Substitution analysis of a nanobody designed against a DUF952 protein

The target was a DUF952 domain-containing protein from Cytophagales.

Target sequence: MIYHIVPSTYWATFEDKPAYFSETFEAETFIHCSLQEQVAGVLERYYVGVTGLVLLHIDESKLTSTLLYEPAPHNGELFPHIYGGINREAVVEVTPLS

Starting nanobody sequence, numbered sequentially along the chain: QVQLVESGGALVQPGGSLRLSCAASGFTGEPLAERWYRQAPGKEREWVAGIMVILDTTSYEDSVEGRFTISRDDARNTVYLQMNSLKPEDTAVYYCTKIVLDLKRGRVYDYWGQGTQVTVSS

Predicted starting complex, target first:
């Protein structure tokens, strides 16, 4: 299971779409994801004071796009990166982050 | 050997047109993105235009939108930048880039060409 942090309002724009693409996908070519133990650190580094976030729970066995684990620039820790859209079937749960 | 080779840069008068080409060879992966950047003297390199291959979309920096068109010819493995209504501020070295997912190595590579000079001067 891997996880993706997204504003609920942005996630809602994909309700009728077959696949989700993050706001940074066009610039970066991949979607940032986290292991369960990495979520808290990502929130602390990048989302301080940000509200209205949801956590997508992604079953990697259902992904149709390539998943690579790649080092973060700040410390070399490996993070899951999805090189393509997240098909809706792979999103098995959506939970609030407040 | 992976190579990107830009061509088509020239000296042109304001209001003129040029077509830049980016020929790719030696690639063994899936293209993710194809982009043009430019760098004017004394300035930082800036993004100009791009193709997101998976989305089948094109996008442009605000100052070139409506004047420049990025396209690709898959049969020739070539990306083009059609540049119309050229202005002196378009003077720069133009670089093409290609981001490739190599499934065999499980890695992503960001390839750059050597650049082609465009000069817009009366």
């Amino acid at each position: 299971m891997i996880y993706h942090i997204v504003p609920s309002t942005y996630w809602a724009t994909f309700e009728d779409k077959p696949a989700y693409f993050s706001e940074t996908f066009e610039a970066e070519t991949f979607i940032h994801c986290s292991l369960q133990e990495q979520v808290a650190g990502v929130l602390e580094r990048y989302y301080v004071g940000v509200t209205g976030l949801v956590l997508l729970h992604i079953d990697e066995s259902k992904l149709t796009s390539t998943l690579l684990y790649e080092p973060a620039p700040h410390n070399g820790e490996l993070f899951p990166h999805i090189y393509g859209g997240i098909n809706r079937e792979a999103v098995v749960e959506v939970t609030p982050l407040s | 050997q992976v190579q990107l080779v830009e061509s088509g840069g020239a000296l042109v008068q304001p209001g003129g047109s040029l077509r830049l080409s980016c020929a790719a060879s030696g690639f063994t992966g899936e293209p993710l993105a194809e982009r043009w950047y430019r760098q004017a003297p004394g300035k930082e390199r800036e993004w100009v235009a791009g193709i997101m291959v998976i989305l089948d979309t094109t996008s442009y920096e605000d100052s070139v939108e409506g004047r420049f068109t990025i396209s690709r010819d898959d049969a020739r493995n070539t990306v083009y930048l059609q540049m119309n209504s050229l202005k002196p501020e378009d003077t720069a070295v133009y670089y093409c880039t290609k981001i490739v997912l190599d499934l065999k190595r499980g890695r992503v590579y960001d390839y750059w060409g050597q650049g082609t000079q465009v000069t817009v001067s009366s």

All structures and effects on binding were predicted computationally, and none was measured.

The first mutant, Leu55Val in CDR2, was less likely to bind than the starting design, by the model. Leu55 had rested against the target's Phe21 and Phe25, whereas the valine mutant could not be placed reliably on the target. Valine is also hydrophobic but is a carbon shorter, and it may not have reached the two rings.

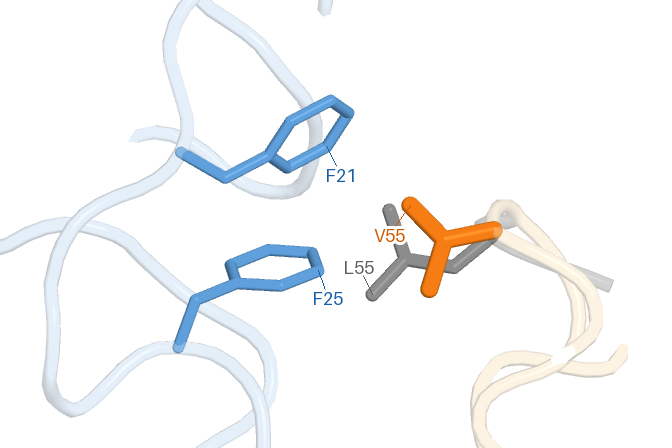
Leu55Val is shown with target Phe21 and Phe25, with the old side chain in gray, the new one in orange and target residues in blue. Throughout, dashed lines are the polar contacts of just the one model drawn; the text follows the consensus of the predictions, so the two can differ.

Arg35Leu, in CDR1, made predicted binding far less likely. Arg35 had donated hydrogen bonds to the backbone of Glu26 and Ala27 in a target helix, and with leucine there was no dependable model of the complex. A leucine side chain cannot bond to backbone carbonyls, so the substitution probably removed a polar anchor.

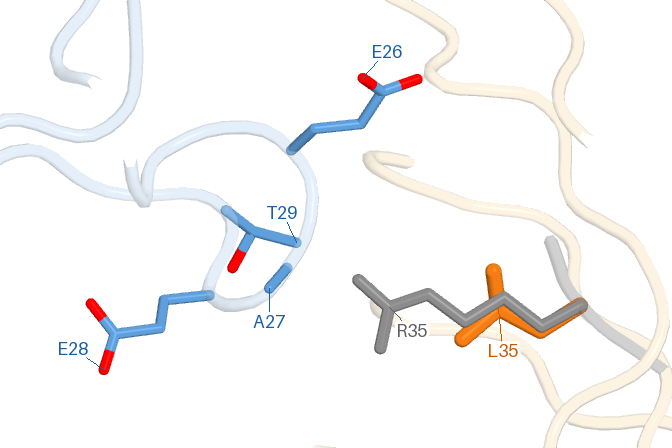
Arg35Leu is overlaid on the earlier design's pose beside target Glu26, Ala27, Glu28 and Thr29.

With Val108Trp in CDR3, the model judged the nanobody far less likely to bind. Val108 had lain against Tyr83 in a target loop, and the mutant's binding mode was uncertain. The indole ring may have been too large for a space that suited a compact hydrophobic group.

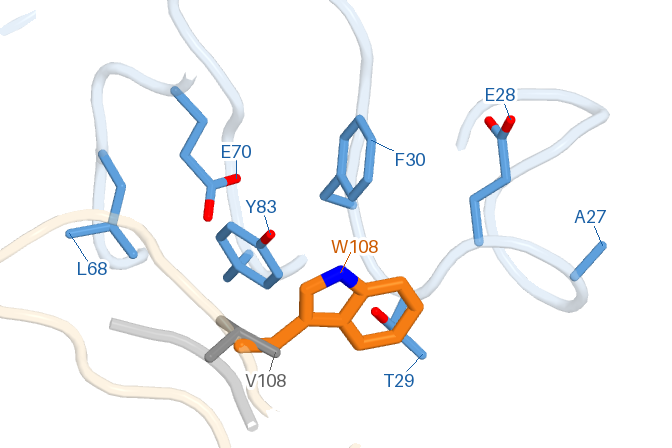
Val108Trp is overlaid on the earlier design's pose among target residues including Thr29, Leu68, Glu70 and Tyr83.

The CDR2 mutant Met52Ile was predicted to be about as likely to bind as the starting design, which remained the best design so far. Methionine had touched target Phe25, Glu26 and Thr29. Isoleucine kept the contacts with Phe25 and Glu26, while the nanobody's Ile54 gained one with Phe25, perhaps offsetting the loss at Thr29.

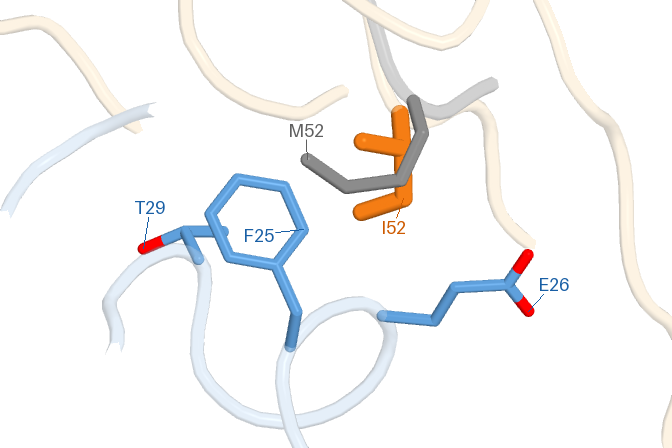
Met52Ile is shown with target Phe25, Glu26 and Thr29.

Met52Gly, at the same position, was far less likely to bind according to the model. It removed the side chain that had met target Phe25, Glu26 and Thr29, and no convincing complex emerged. Since isoleucine was tolerated, the position seemed to need some side-chain volume, although glycine may also have loosened the loop.

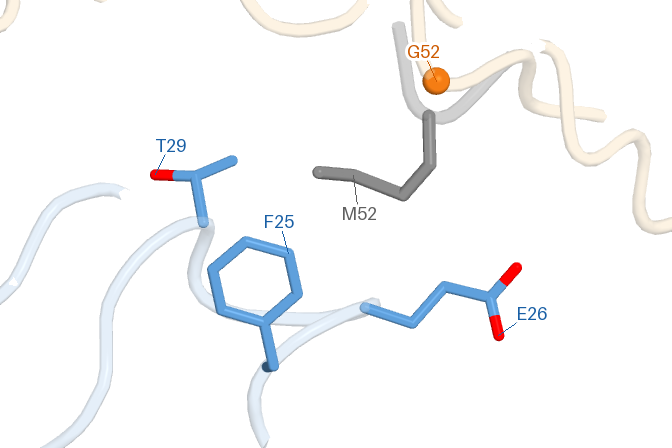
Met52Gly is overlaid on the earlier design's pose next to target Phe25, Glu26 and Thr29.

Ser59Arg+Ile99Lys, which altered CDR2 and CDR3 together, raised the predicted likelihood of binding and became the best design so far. Ser59 had formed a hydrogen bond with target Glu26, whereas arginine lay against that acidic residue and made a salt bridge with it. Lys99 preserved isoleucine's contact with target Thr29, plausibly through its aliphatic stem, and the nanobody's Ile54 gained contact with target Phe25. The charge pairing offered a reasonable explanation, but neither substitution was tested alone.

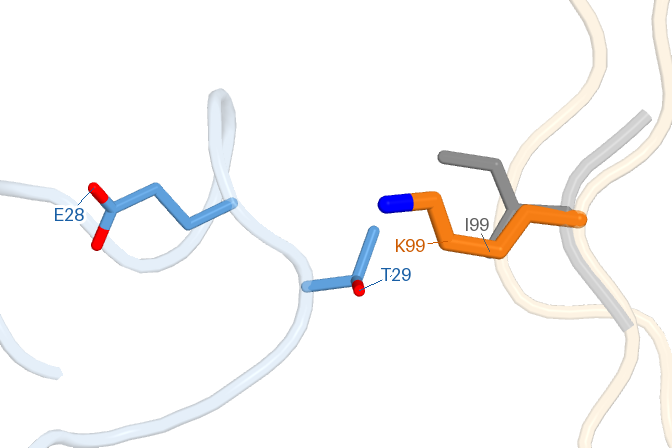
Ile99Lys is shown with target Glu28 and Thr29.

On this new background, Arg59Lys+Lys99Ser was far less likely to bind, by the model. Arg59 had paired with target Glu26 and Lys99 had leaned on target Thr29, but the mutant had no well-defined position on the target. Lysine retains the charge of arginine without its broad guanidinium group, and serine has little of lysine's reach. Either change, or both, could have been responsible.

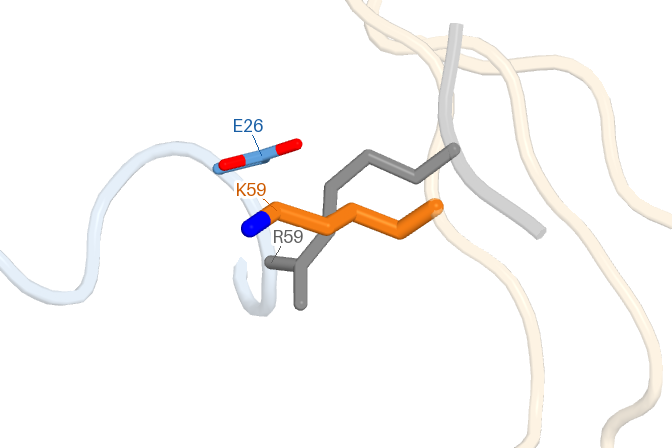
Arg59Lys is shown with target Glu26.

The model rated Leu55Tyr far less likely to bind than the best design so far. In that design Leu55 sat against target Phe21, Phe25 and Glu26, and with tyrosine the complex could not be modelled with confidence. Although aromatic rings often pair well, this site may have been unable to accommodate a larger, rigid side chain.

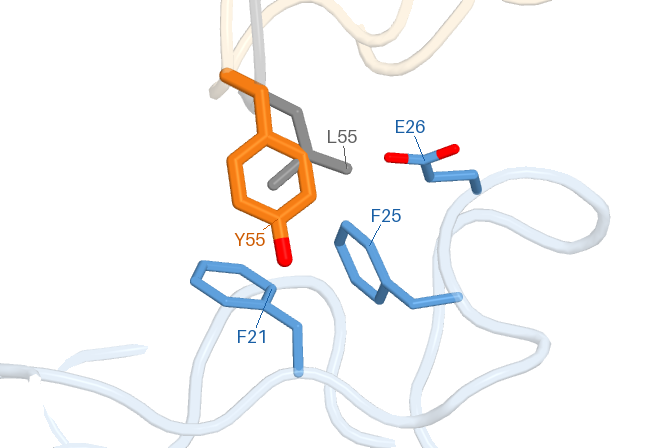
Leu55Tyr is shown with target Phe21, Phe25 and Glu26.

Gly106Arg, in CDR3, was more likely to bind in the prediction and was carried forward with Arg59 and Lys99. Glycine had only grazed target Leu68. Arginine lay along Leu68 and formed a hydrogen bond to the backbone of target Leu67. Its long stem and polar tip appeared to suit this strand, which offered both a hydrophobic side chain and an accessible backbone.

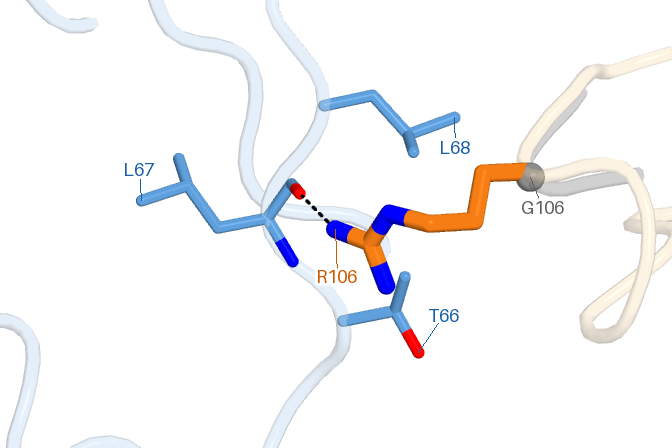
Gly106Arg is shown with target Thr66, Leu67 and Leu68.

Val108Asn sharply lowered the modelled likelihood of binding. Asparagine kept valine's contact with target Tyr83 and added hydrogen bonds to target Glu70 and Tyr83. Elsewhere, the nanobody's Arg35 gained a bond to the backbone of target Glu26, and its Leu101 reached Tyr83. These gains did not explain the outcome. One possibility was that burying an amide cost more than its bonds returned, which, together with the tryptophan result, suggested a preference for a small nonpolar residue.

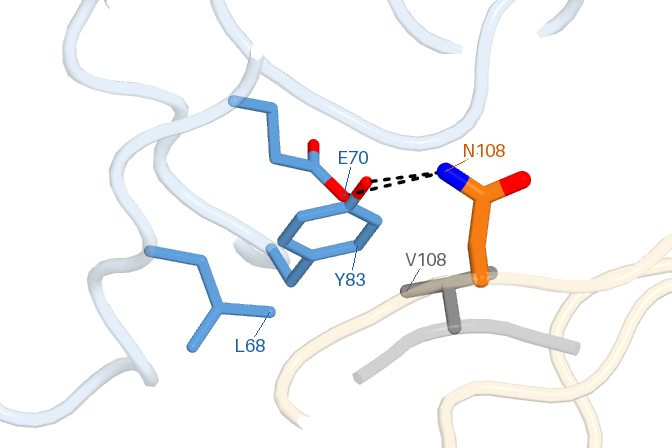
Val108Asn is shown with target Leu68, Glu70 and Tyr83.

Met52Asn made the nanobody more likely to bind, by the model, and was added to the best design so far. In place of methionine's packing against target Phe25, Glu26 and Thr29, asparagine formed hydrogen bonds to the backbone of Phe25 and Glu26 and stayed in contact with Glu26. The nanobody's Arg59 lost its salt bridge to Glu26, and its Lys99 no longer pressed against Thr29. A short, neutral amide matched to the helix backbone apparently outweighed those losses.

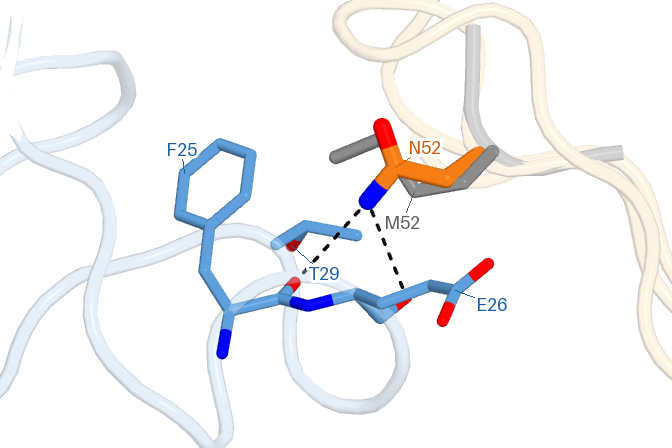
Met52Asn is shown with target Phe25, Glu26 and Thr29.

For Leu55Phe, binding was predicted to be far less likely. Phenylalanine touched the same target residues as leucine, namely Phe21, Phe25 and Glu26, so the contacts gave no reason for the drop. Taken with the valine and tyrosine mutants, the result suggested that leucine's size and shape mattered more than hydrophobicity alone.

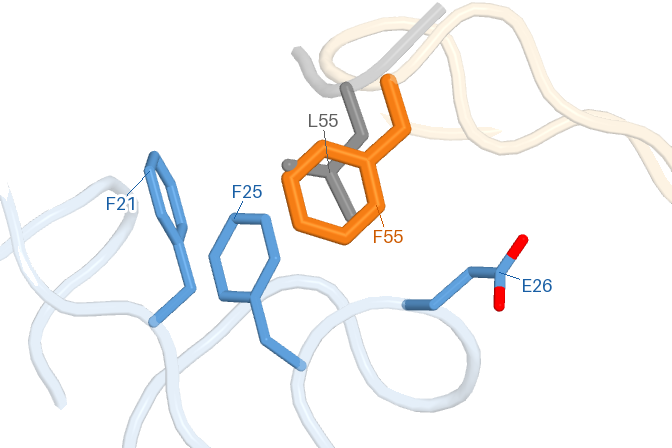
Leu55Phe is shown with target Phe21, Phe25 and Glu26.

The Asn52Lys mutant was much less likely to bind in the model. The backbone hydrogen bonds from position 52 shifted from target Phe25 and Glu26 to Glu26 and Ala27. The nanobody's Arg59 regained its salt bridge with Glu26 but no longer lay against it, while its Arg35 and Lys99 lost their bonds to the backbone of target Ala27 and Glu28, respectively. Another long, positive side chain may have disturbed the basic residues already engaging this helix.

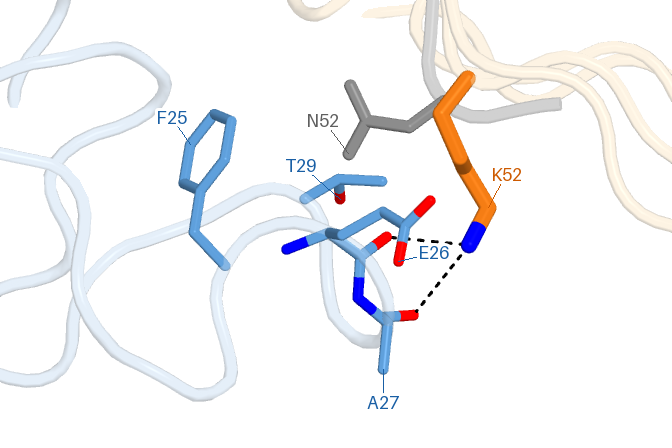
Asn52Lys is shown with target Phe25, Glu26, Ala27 and Thr29.

In CDR1, Leu32Tyr left the nanobody far less likely to bind, as judged by the model. Tyrosine retained leucine's contacts with target Thr29 and Tyr83, but the surrounding interface shifted. The nanobody's Asn52 moved its packing from target Glu26 to Thr29, and its Arg59 and Leu101 picked up target Ala27 and Leu68, respectively. Its Ile54 lost contact with target Phe21, and its Lys99 lost the bond to the backbone of target Glu28. The larger ring may have pushed the nanobody into a poorer fit.

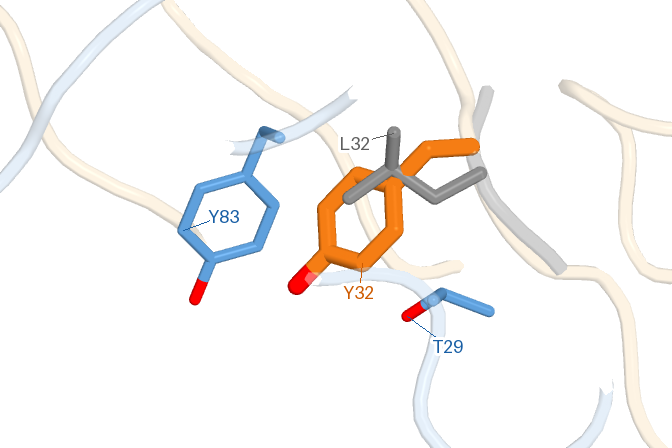
Leu32Tyr is shown with target Thr29 and Tyr83.

The CDR2 pair Asn52Ile+Arg59Lys greatly reduced the computed likelihood of binding. Isoleucine touched target Phe25 and Glu26 but could not reproduce asparagine's bonds to their backbone. Lys59 formed a salt bridge with Glu26 in place of arginine's packing, and the nanobody's Thr57 lost its hydrogen bond to the same residue. The salt bridge seemed insufficient to replace what was lost, although the effects of the two substitutions could not be separated.

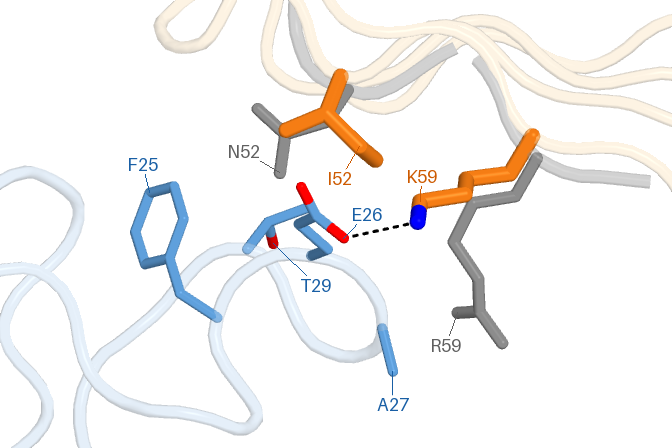
Asn52Ile+Arg59Lys is shown with target Phe25, Glu26, Ala27 and Thr29.

Thr57Lys, also in CDR2, left the predicted likelihood of binding essentially unchanged and was not kept. Threonine's hydrogen bond to target Glu26 gave way to a packing contact from lysine, and the nanobody's Arg59 recovered its salt bridge with that glutamate. These changes may have roughly cancelled.

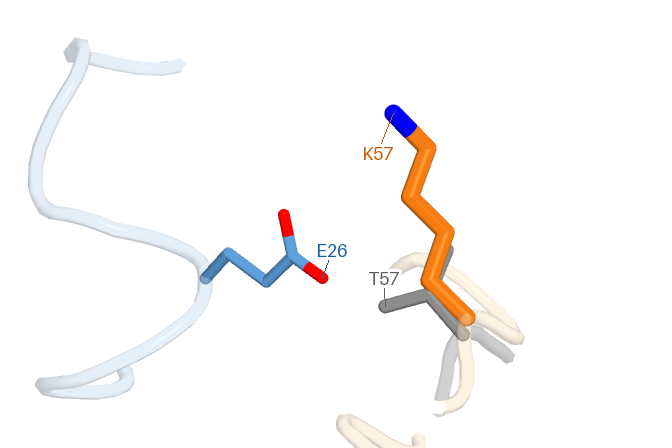
Thr57Lys is shown with target Glu26.

Leu55Phe+Thr57His was, by the model, far less likely to bind than the best design so far. Phe55 kept leucine's contacts with target Phe21, Phe25 and Glu26, and His57 preserved the hydrogen bond to Glu26 while also resting against it. The nanobody's Asn52, however, lost its bond to the backbone of Phe25. Leu55Phe alone had caused a large drop and could have accounted for this one, leaving the effect of histidine unresolved.

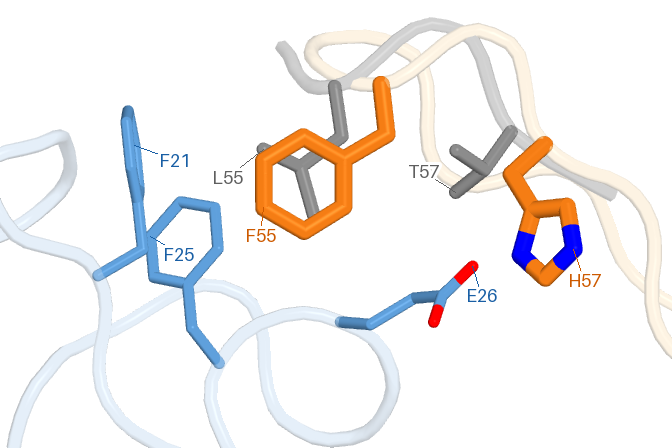
Leu55Phe+Thr57His is shown with target Phe21, Phe25 and Glu26.

The best design overall carried Met52Asn+Ser59Arg+Ile99Lys+Gly106Arg. The model rated it far more likely to bind than the starting design and predicted its interface with confidence.

Final nanobody sequence: QVQLVESGGALVQPGGSLRLSCAASGFTGEPLAERWYRQAPGKEREWVAGINVILDTTRYEDSVEGRFTISRDDARNTVYLQMNSLKPEDTAVYYCTKKVLDLKRRRVYDYWGQGTQVTVSS

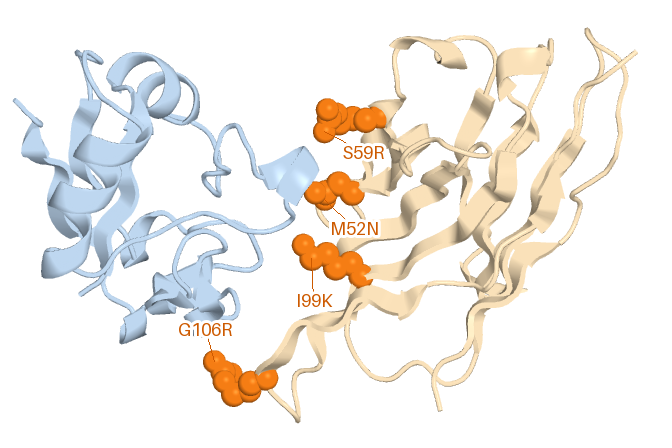
The whole final complex is shown with the target in pale blue, the nanobody in pale orange and the side chains that differ from the start as orange spheres.

Taken together, the predictions favored a binder that met the target's Phe25 to Glu28 helix with well-placed hydrogen bond donors. Nanobody Asn52 bonded to the backbone of target Phe25 and Glu26, Arg35 to that of Ala27, and Lys99 to that of Glu28 as well as to Thr29. Nanobody Thr57 and Arg59 further engaged target Glu26, though Arg59 and Lys99 were supported only as a pair and position 57 also tolerated lysine. A salt bridge to Glu26 did not appear essential, as the final design had none. Around this polar core, the model preferred aliphatic side chains of closely matched size, with Leu55 joining Ile54 against target Phe21 and Phe25, Leu32 against target Thr29 and Tyr83, and Val108 against Tyr83. Nanobody Leu101 met target Thr66, and a long donor, Arg106, extended the interface onto the target strand at Leu67 and Leu68.

The predictions disfavored aromatic replacements at nanobody positions 32, 55 and 108, a shorter valine at 55, a polar asparagine at 108, leucine in place of Arg35, and glycine or lysine at 52. Lysine at 59 fared poorly in both pairs that contained it but was never tested alone. Added contacts did not by themselves make predicted binding more likely, and the favored side chains appeared to be those whose size and polarity fitted their part of the target.